# Mutating a nanobody against a PrcB C-terminal domain-containing protein

Our target was a PrcB C-terminal domain-containing protein from Planctomycetota.

Target sequence: MLVGAVAIVGCQLDKPGPTTLPADAEELPILWQTSGTYSRLTKAVRLVIRDAGTLAQVPLCEVPVNFETEMVLLAGLGPTPRSDCGIIIQQAWKKNGRIWVLERQVYPGSQMSSGLRPASPWTVVVVPRSDLDVEGYSSSPPRGLLLPGSPPH

Starting nanobody, numbered sequentially along the chain: QVQLVETGGGLVQAGGSLRLSCAASGNISSINEMGWFRQAPGKQRELVAAITRGGSTDYADSVKGRFTISRDNTKGSVYLQMNSLKPEDTAVYYCAALVSEGRDDTPVYWGRGTQVTVSS

Predicted structure:
């Protein structure tokens, strides 16, 4: 039992979500995607970002986005004790007047030799702009989302 | 940042071969490791093969002996030679680049993927 529990205690998404693209859904193309193992994110987060001011509050990476025609989806798992797993956004689609996001685990392979180092995995994608609600995603970053940055010089 | 473009996917009969190519552009000097992931419908994205700047390789057990990863550091390119293809190799194949930026930043940049379909 404990051996089986240890074998299962790995990278898991922090919340349930869609698992497949419905046959009749209008897919949103993912125009650009990056992900990372480490960040200053202090908690799990799901953001839809439609302006540069909001994006600047969550500086995980440089994002090549034109907010006139595009928007950003951001997903973070928050702190994890292991650095051997990650998150990606595989697909997004419109259905029933909402946007749905399919999130998946990514196993980065054996090059995660620092797997005992604390992690806070994240992913960022660019998709076409829409004003529809994104299921499970908020338009405003929560308070205290980021650890304080690097010390000033 | 890095941008990645895959080519070389397509339809092939079981037992056949394909060669995937991935070209990187942007800040390619910061790329530590390149590799290939694949994702079949309804499954998670899984590592297929990876190669370091120094040439060390890692393969998924399911592809060992059939797939070969290689890298051209001069061009910033990575390749996947896929031999003895099986229907279970059918997936979208994604190029990935692990980049060292800043103190703790090691983002992975992804390509948009190329479809590989292996018919029986």
């Amino acid at each position: 039992m404990l051996v089986g529990a240890v074998a299962i205690v790995g990278c898991q998404l922090d919340k349930p979500g869609p698992t497949t693209l419905p046959a009749d859904a209008e897919e949103l193309p993912i125009l650009w995607q990056t992900s990372g193992t480490y960040s200053r994110l202090t908690k799990a987060v799901r953001l839809v970002i439609r302006d540069a001011g909001t994006l600047a509050q969550v500086p995980l990476c440089e994002v090549p986005v034109n907010f006139e025609t595009e928007m950003v989806l951001l997903a973070g798992l928050g702190p994890t004790p292991r650095s051997d797993c990650g998150i990606i956004i595989q697909q997004a689609w419109k259905k029933n007047g909402r946007i749905w996001v399919l999130e998946r685990q990514v196993y980065p392979g054996s090059q995660m030799s620092s797997g005992l180092r604390p992690a806070s995995p994240w992913t960022v994608v660019v998709v076409p702009r829409s004003d529809l609600d994104v299921e499970g995603y908020s338009s405003s970053p929560p308070r205290g989302l980021l650890l304080p940055g690097s010390p000033p010089h | 940042q890095v941008q990645l473009v895959e080519t070389g996917g397509g339809l092939v009969q079981a037992g056949g071969s394909l060669r995937l190519s991935c070209a990187a552009s942007g800040n390619i000097s910061s790329i530590n490791e390149m590799g290939w992931f694949r994702q079949a419908p309804g499954k998670q994205r899984e590592l297929v093969a990876a190669i370091t700047r120094g040439g060390s390789t890692d393969y998924a057990d399911s592809v060992k002996g059939r797939f070969t990863i290689s890298r051209d550091n001069t061009k910033g390119s990575v390749y996947l030679q896929m031999n003895s293809l099986k229907p279970e190799d059918t997936a979208v194949y994604y190029c990935a680049a692990l980049v060292s930026e800043g103190r703790d930043d090691t983002p992975v940049y992804w390509g948009r993927g190329t479809q590989v379909t292996v018919s029986s």

Every structure and binding outcome here came from a prediction model, and none was measured at the bench.

## Trial 1: T106->V

T106->V in the binder's CDR3 was expected to leave affinity about where it stood. The model could not place the starting design reliably, and valine, which swaps a hydroxyl for a methyl, found no lasting partner on the target. The starting design remained the running best.

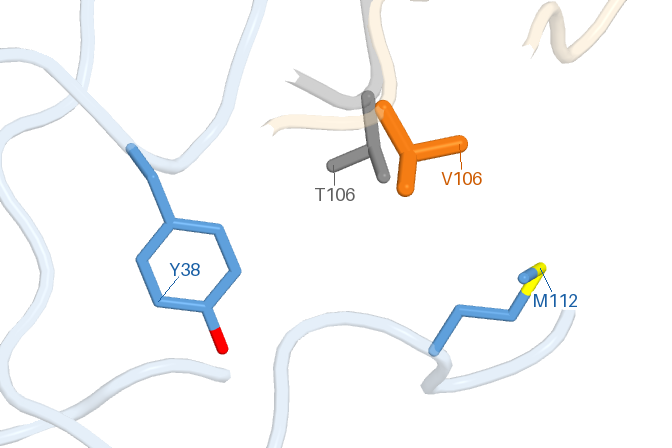
Binder mutation T106->V with target Y38 and M112, showing the old side chain in gray, the new one in orange and the target's residues in blue. Each close-up shows one of several predicted models, with close polar atoms joined by dashes; only those that persist from model to model count as bonds in the text.

## Trial 2: Y109->E

Next came Y109->E, also in CDR3, and predicted affinity worsened. An aromatic ring had given way to a negative charge, but neither design docked convincingly, so no contact explained the drop. Tyrosine stayed.

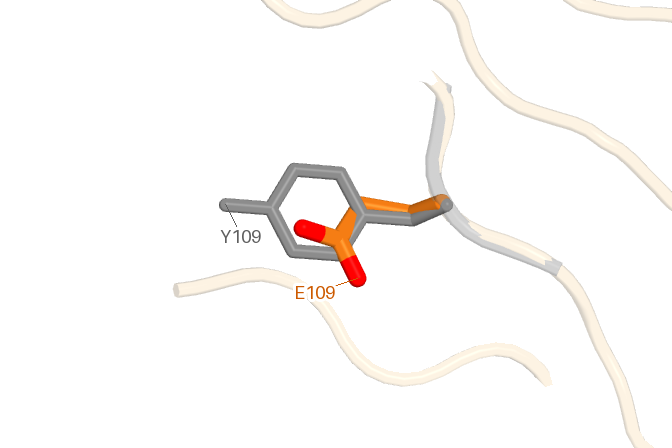
Y109->E, with the old binder laid onto the new pose and no target residue near enough to draw.

## Trial 3: Y109->P

When you put Y109->P into the binder, modelled affinity fell. Proline removes the aromatic ring and constrains the backbone, but with the placement still uncertain, we could blame neither effect. The running best was unchanged.

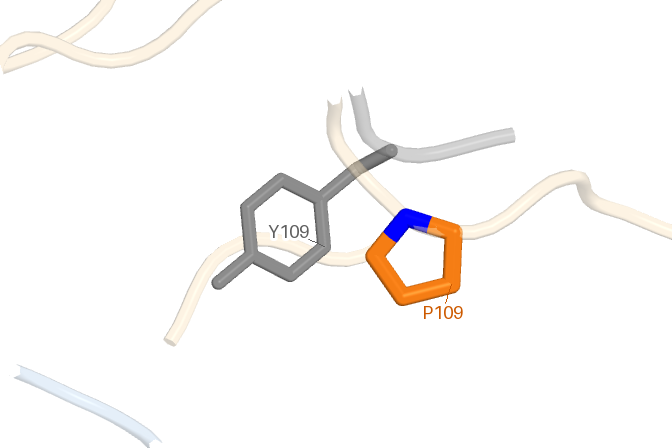
Y109->P, with the old binder overlaid on the new pose and no target residue within drawing range.

## Trial 4: A50->S, D104->Y, D105->G

With A50->S in CDR2 and D104->Y and D105->G in CDR3, the predicted complex seemed more tightly bound. Now we had a pose to look at. Binder Y104 lay against target P59, L60, C61 and E62, while G105 grazed target P152 and S50 made no consistent contact.

A tyrosine ring plausibly suited that largely nonpolar stretch, and shedding two aspartates may have eased the approach to the acidic E62. We could not divide the credit, and all three mutations entered the running best.

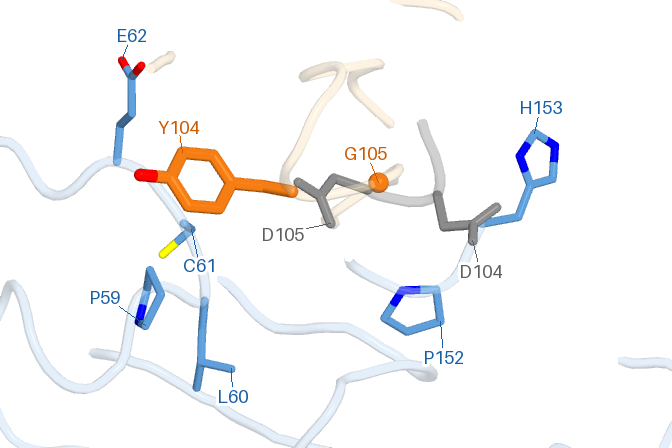
D104->Y and D105->G with target P59 to E62, P152 and H153, the old binder laid onto the new pose.

## Trial 5: S30->G, Y104->F, T106->G

With S30->G in CDR1, plus Y104->F and T106->G, the computed association seemed to deteriorate. Binder S30 had had no regular partner, T106 had only brushed target H153, and Y104 had covered target P59 to E62. The variant no longer settled into a reliable position. Extra flexibility from the glycines or the missing tyrosine hydroxyl could have been responsible, and none of these mutations was kept.

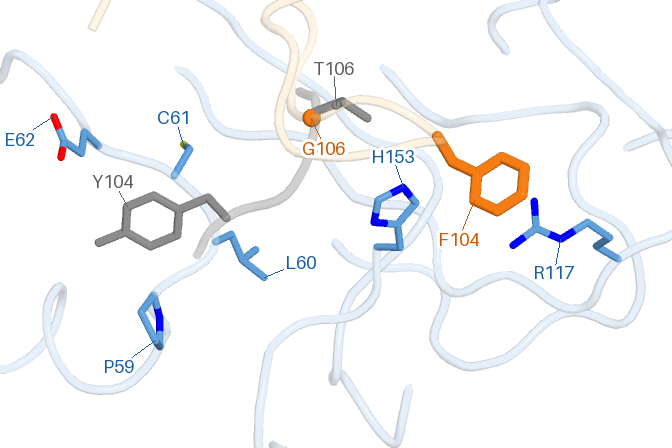
Y104->F and T106->G on the earlier design's pose, with target P59 to E62, R117 and H153.

## Trial 6: S50->A

In silico, the reversion S50->A left affinity about the same. Serine had made no dependable contact, and alanine just skimmed target Q111. Elsewhere, binder E33 came to rest against target M112. This suggested that the serine had contributed little to the gain in trial 4. Still, the running best kept S50.

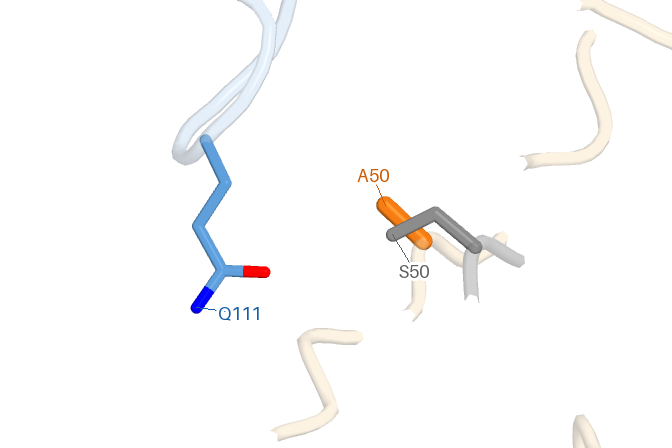
S50->A beside target Q111.

## Trial 7: L98->M

L98->M in CDR3 was expected to raise affinity. Neither leucine nor methionine held a contact with the target, although binder E33 again met target M112. The more flexible methionine may have helped the neighbouring residues settle. But that same E33 contact had brought no gain in trial 6, so the contacts did not really explain this result. M98 joined the running best.

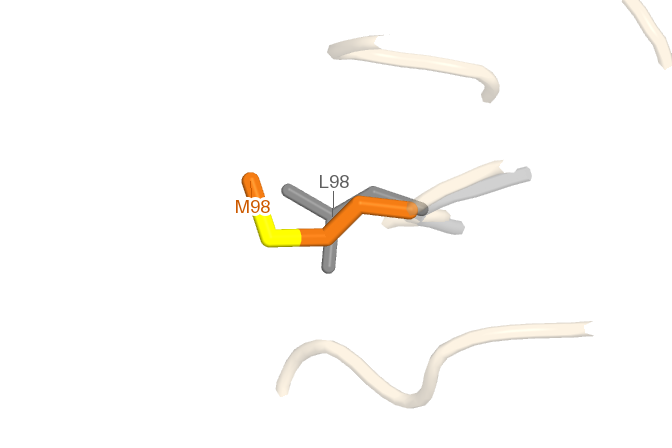
L98->M, with no target residue close enough to be shown.

## Trial 8: S50->A, Y104->F, G105->N

Then came S50->A, Y104->F and G105->N together, and predicted affinity worsened sharply. Binder S50 and G105 had lightly touched target M112 and H153, respectively, and Y104 had rested on target P59 to E62. Afterwards the model could not position the binder with any certainty. Since S50->A alone had been roughly neutral earlier, suspicion fell on the CDR3 pair. The running best stood.

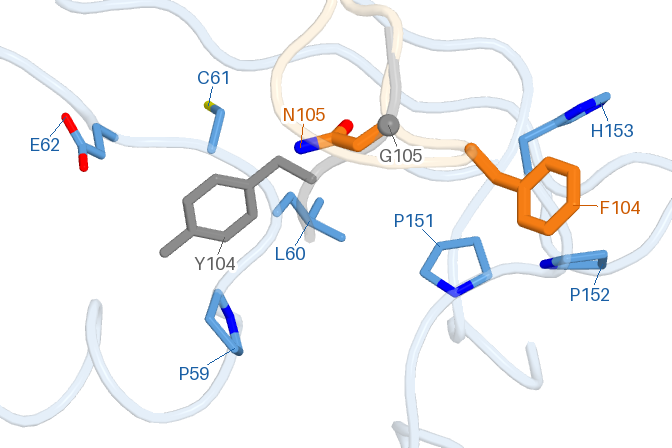
Y104->F and G105->N on the earlier pose, with target P59 to E62 and P151 to H153.

## Trial 9: E33->D, Y104->N, P107->G

When you put E33->D in CDR1 together with Y104->N and P107->G, modelled affinity fell steeply. Each old side chain had had a partner on the target: E33 met M112, Y104 met P59 to E62, and P107 met W122. All the replacements were smaller, and the binding pose became unreliable. Proline against tryptophan is a common favourable pairing, and glycine gives up both that surface and proline's stiffness. We could not separate the three effects, and the set was dropped.

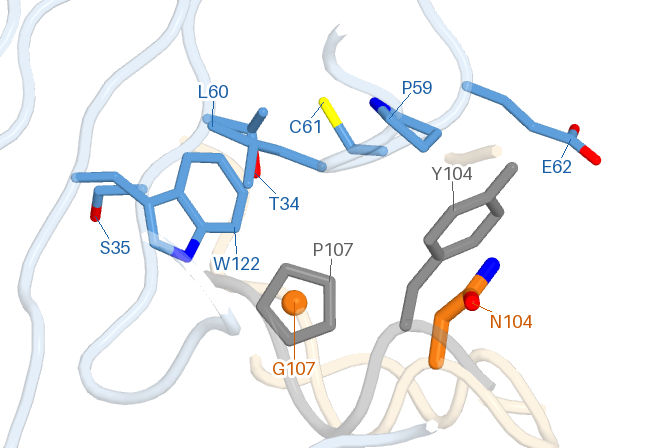
Y104->N and P107->G on the earlier pose, with target T34, S35, P59 to E62 and W122.

## Trial 10: E33->D, Y104->D, Y109->M

With E33->D, Y104->D and Y109->M, the predicted complex seemed far more loosely bound. Besides the contacts of binder E33 and Y104, this disturbed Y109, which had leaned on target W32 and T34. No trustworthy pose remained. Losing two aromatic rings and returning an acid to the neighbourhood of target E62 were both plausible causes. Nothing was carried forward.

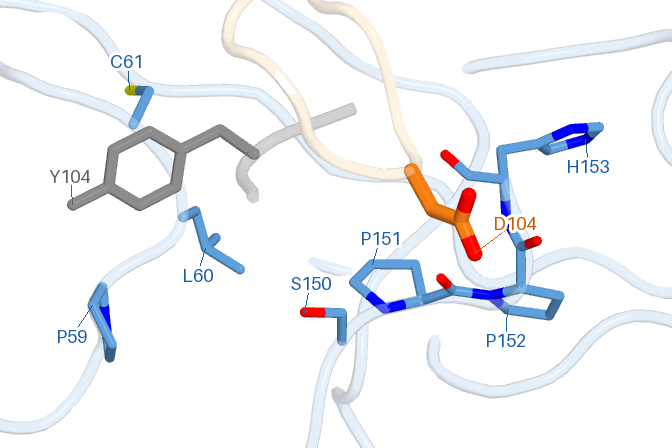
Y104->D on the earlier pose, with target P59 to C61 and S150 to H153.

## Trial 11: G105->L

With G105->L alone, the computed association seemed to deteriorate badly. Glycine had made only glancing contact with target H153, yet with leucine the model lost its placement of the binder. Perhaps the loop needed glycine's backbone freedom, or had no room for a side chain. Either would fit the aspartate at the start and the asparagine in trial 8. We kept G105.

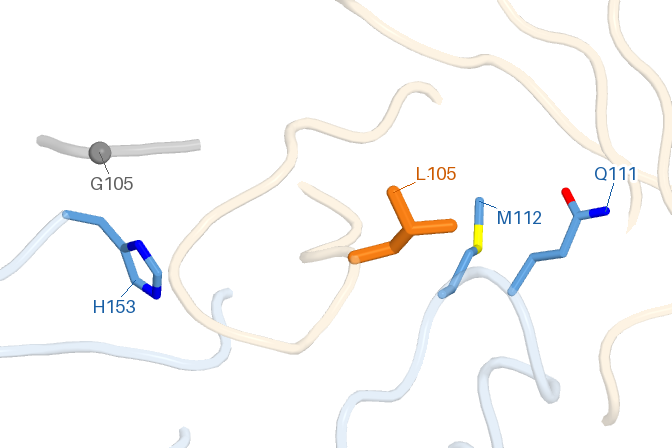
G105->L on the earlier pose, with target Q111, M112 and H153.

## Trial 12: Y109->D

In silico, Y109->D lowered affinity greatly. The binder's tyrosine had sat against target W32 and T34, on a strand, and the aspartate variant had no dependable pose. A short, charged side chain was probably a poor substitute for a ring beside tryptophan. Glutamate, proline and methionine had also appeared in losing designs at this position, and Y109 stayed.

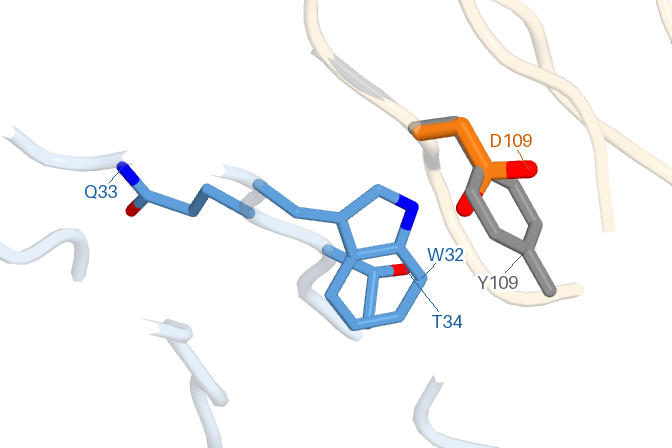
Y109->D on the earlier pose, with target W32, Q33 and T34.

## Trial 13: V108->H

V108->H in CDR3 was expected to lower affinity by a wide margin. The backbone of binder V108 had hydrogen-bonded to target T34 and to the backbone of target S35, whereas the histidine variant could not be docked with confidence. Why would a side chain matter to backbone bonds? Valine favours an extended, strand-like shape, and the bulkier, polar histidine may have upset that alignment. Valine was retained.

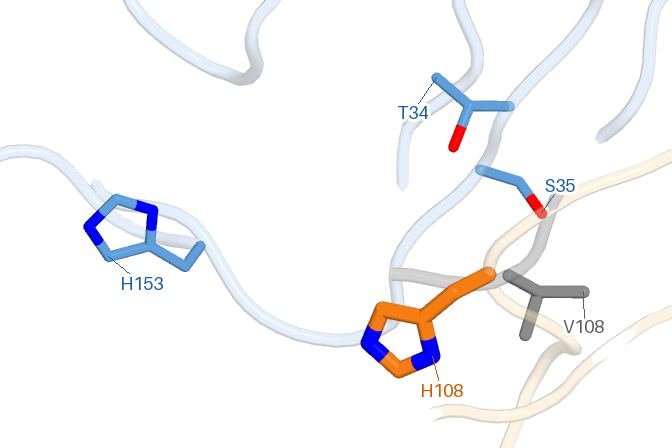
V108->H with target T34, S35 and H153.

## Trial 14: Y104->F

Y104->F came on its own this time, and predicted affinity worsened markedly. Tyrosine had lain along target P59 to E62, and phenylalanine, lacking only the hydroxyl, left the pose uncertain. So a ring alone was not enough, and this mutation might account for the losses in trials 5 and 8. No hydrogen bond from that hydroxyl to the target had been seen, which left its role unexplained. The running best kept Y104.

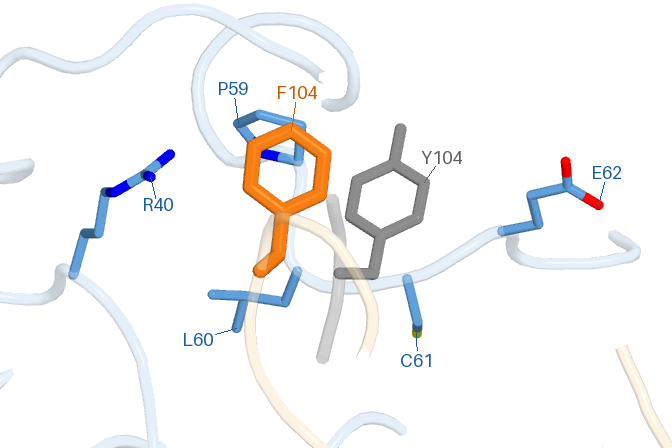
Y104->F with target R40 and P59 to E62.

## Trial 15: E33->N

When you put E33->N into CDR1, modelled affinity rose substantially. Glutamate had rested against target M112, while asparagine hydrogen-bonded to the backbone of target Q111. The neighbours rearranged too: binder S50 gained a hydrogen bond to Q111, both S50 and T52 nestled against it, and binder D58 lost its contact there.

A short, neutral amide, able to donate as well as accept hydrogen bonds, probably suited this loop better than an acid. The similarly sized aspartate had appeared only alongside other mutations, so it offered no clean comparison. N33 entered the running best.

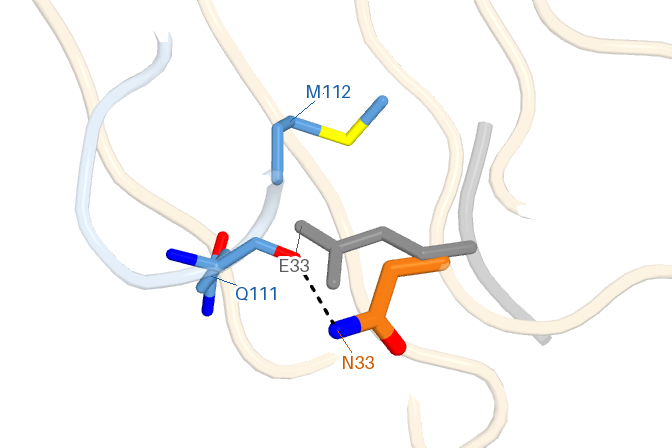
E33->N with target Q111 and M112.

## The best design and what the target wanted

The best design overall carried E33->N, A50->S, L98->M, D104->Y and D105->G. It was predicted to bind far better than the start, with a confidently modelled interface.

Final sequence: QVQLVETGGGLVQAGGSLRLSCAASGNISSINNMGWFRQAPGKQRELVASITRGGSTDYADSVKGRFTISRDNTKGSVYLQMNSLKPEDTAVYYCAAMVSEGRYGTPVYWGRGTQVTVSS

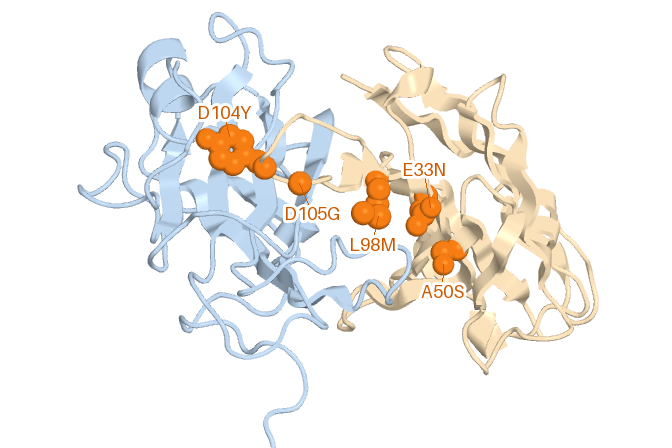
The whole final complex, with the target in pale blue, the binder in pale orange and the side chains that differ from the start as orange spheres.

So what did the predictions favour? First, they favoured pairing with the target's strands. Binder V108 and W110 made backbone hydrogen bonds with target S35 and Q33, respectively. Around them, binder P107 met target C61 and W122, and Y109 met W32 and T34. This stretch appeared to want proline at 107, a strand-friendly valine at 108 and an aromatic ring at 109.

Second, they favoured small, neutral, polar side chains around target Q111, above all binder N33, supported by S50 and T52. Binder M98 now lay against the neighbouring target M112, a suitably nonpolar partner.

Third, the framework carried much of the interface, although no trial tested it. Binder F37, L47 and W110 supplied nonpolar surface for a patch including target I88, V106 and P108. Binder R45 paired its backbone with target Q105 and Y107, and Q39 hydrogen-bonded to target Q90.

Finally, the predictions favoured keeping binder Y104 and G105. Neither was among the final model's contacts, but replacing either had been costly in the preceding design. What they argued against was phenylalanine at 104, bulk at 105, histidine at 108, an acid or proline at 109, and glutamate in place of asparagine at 33.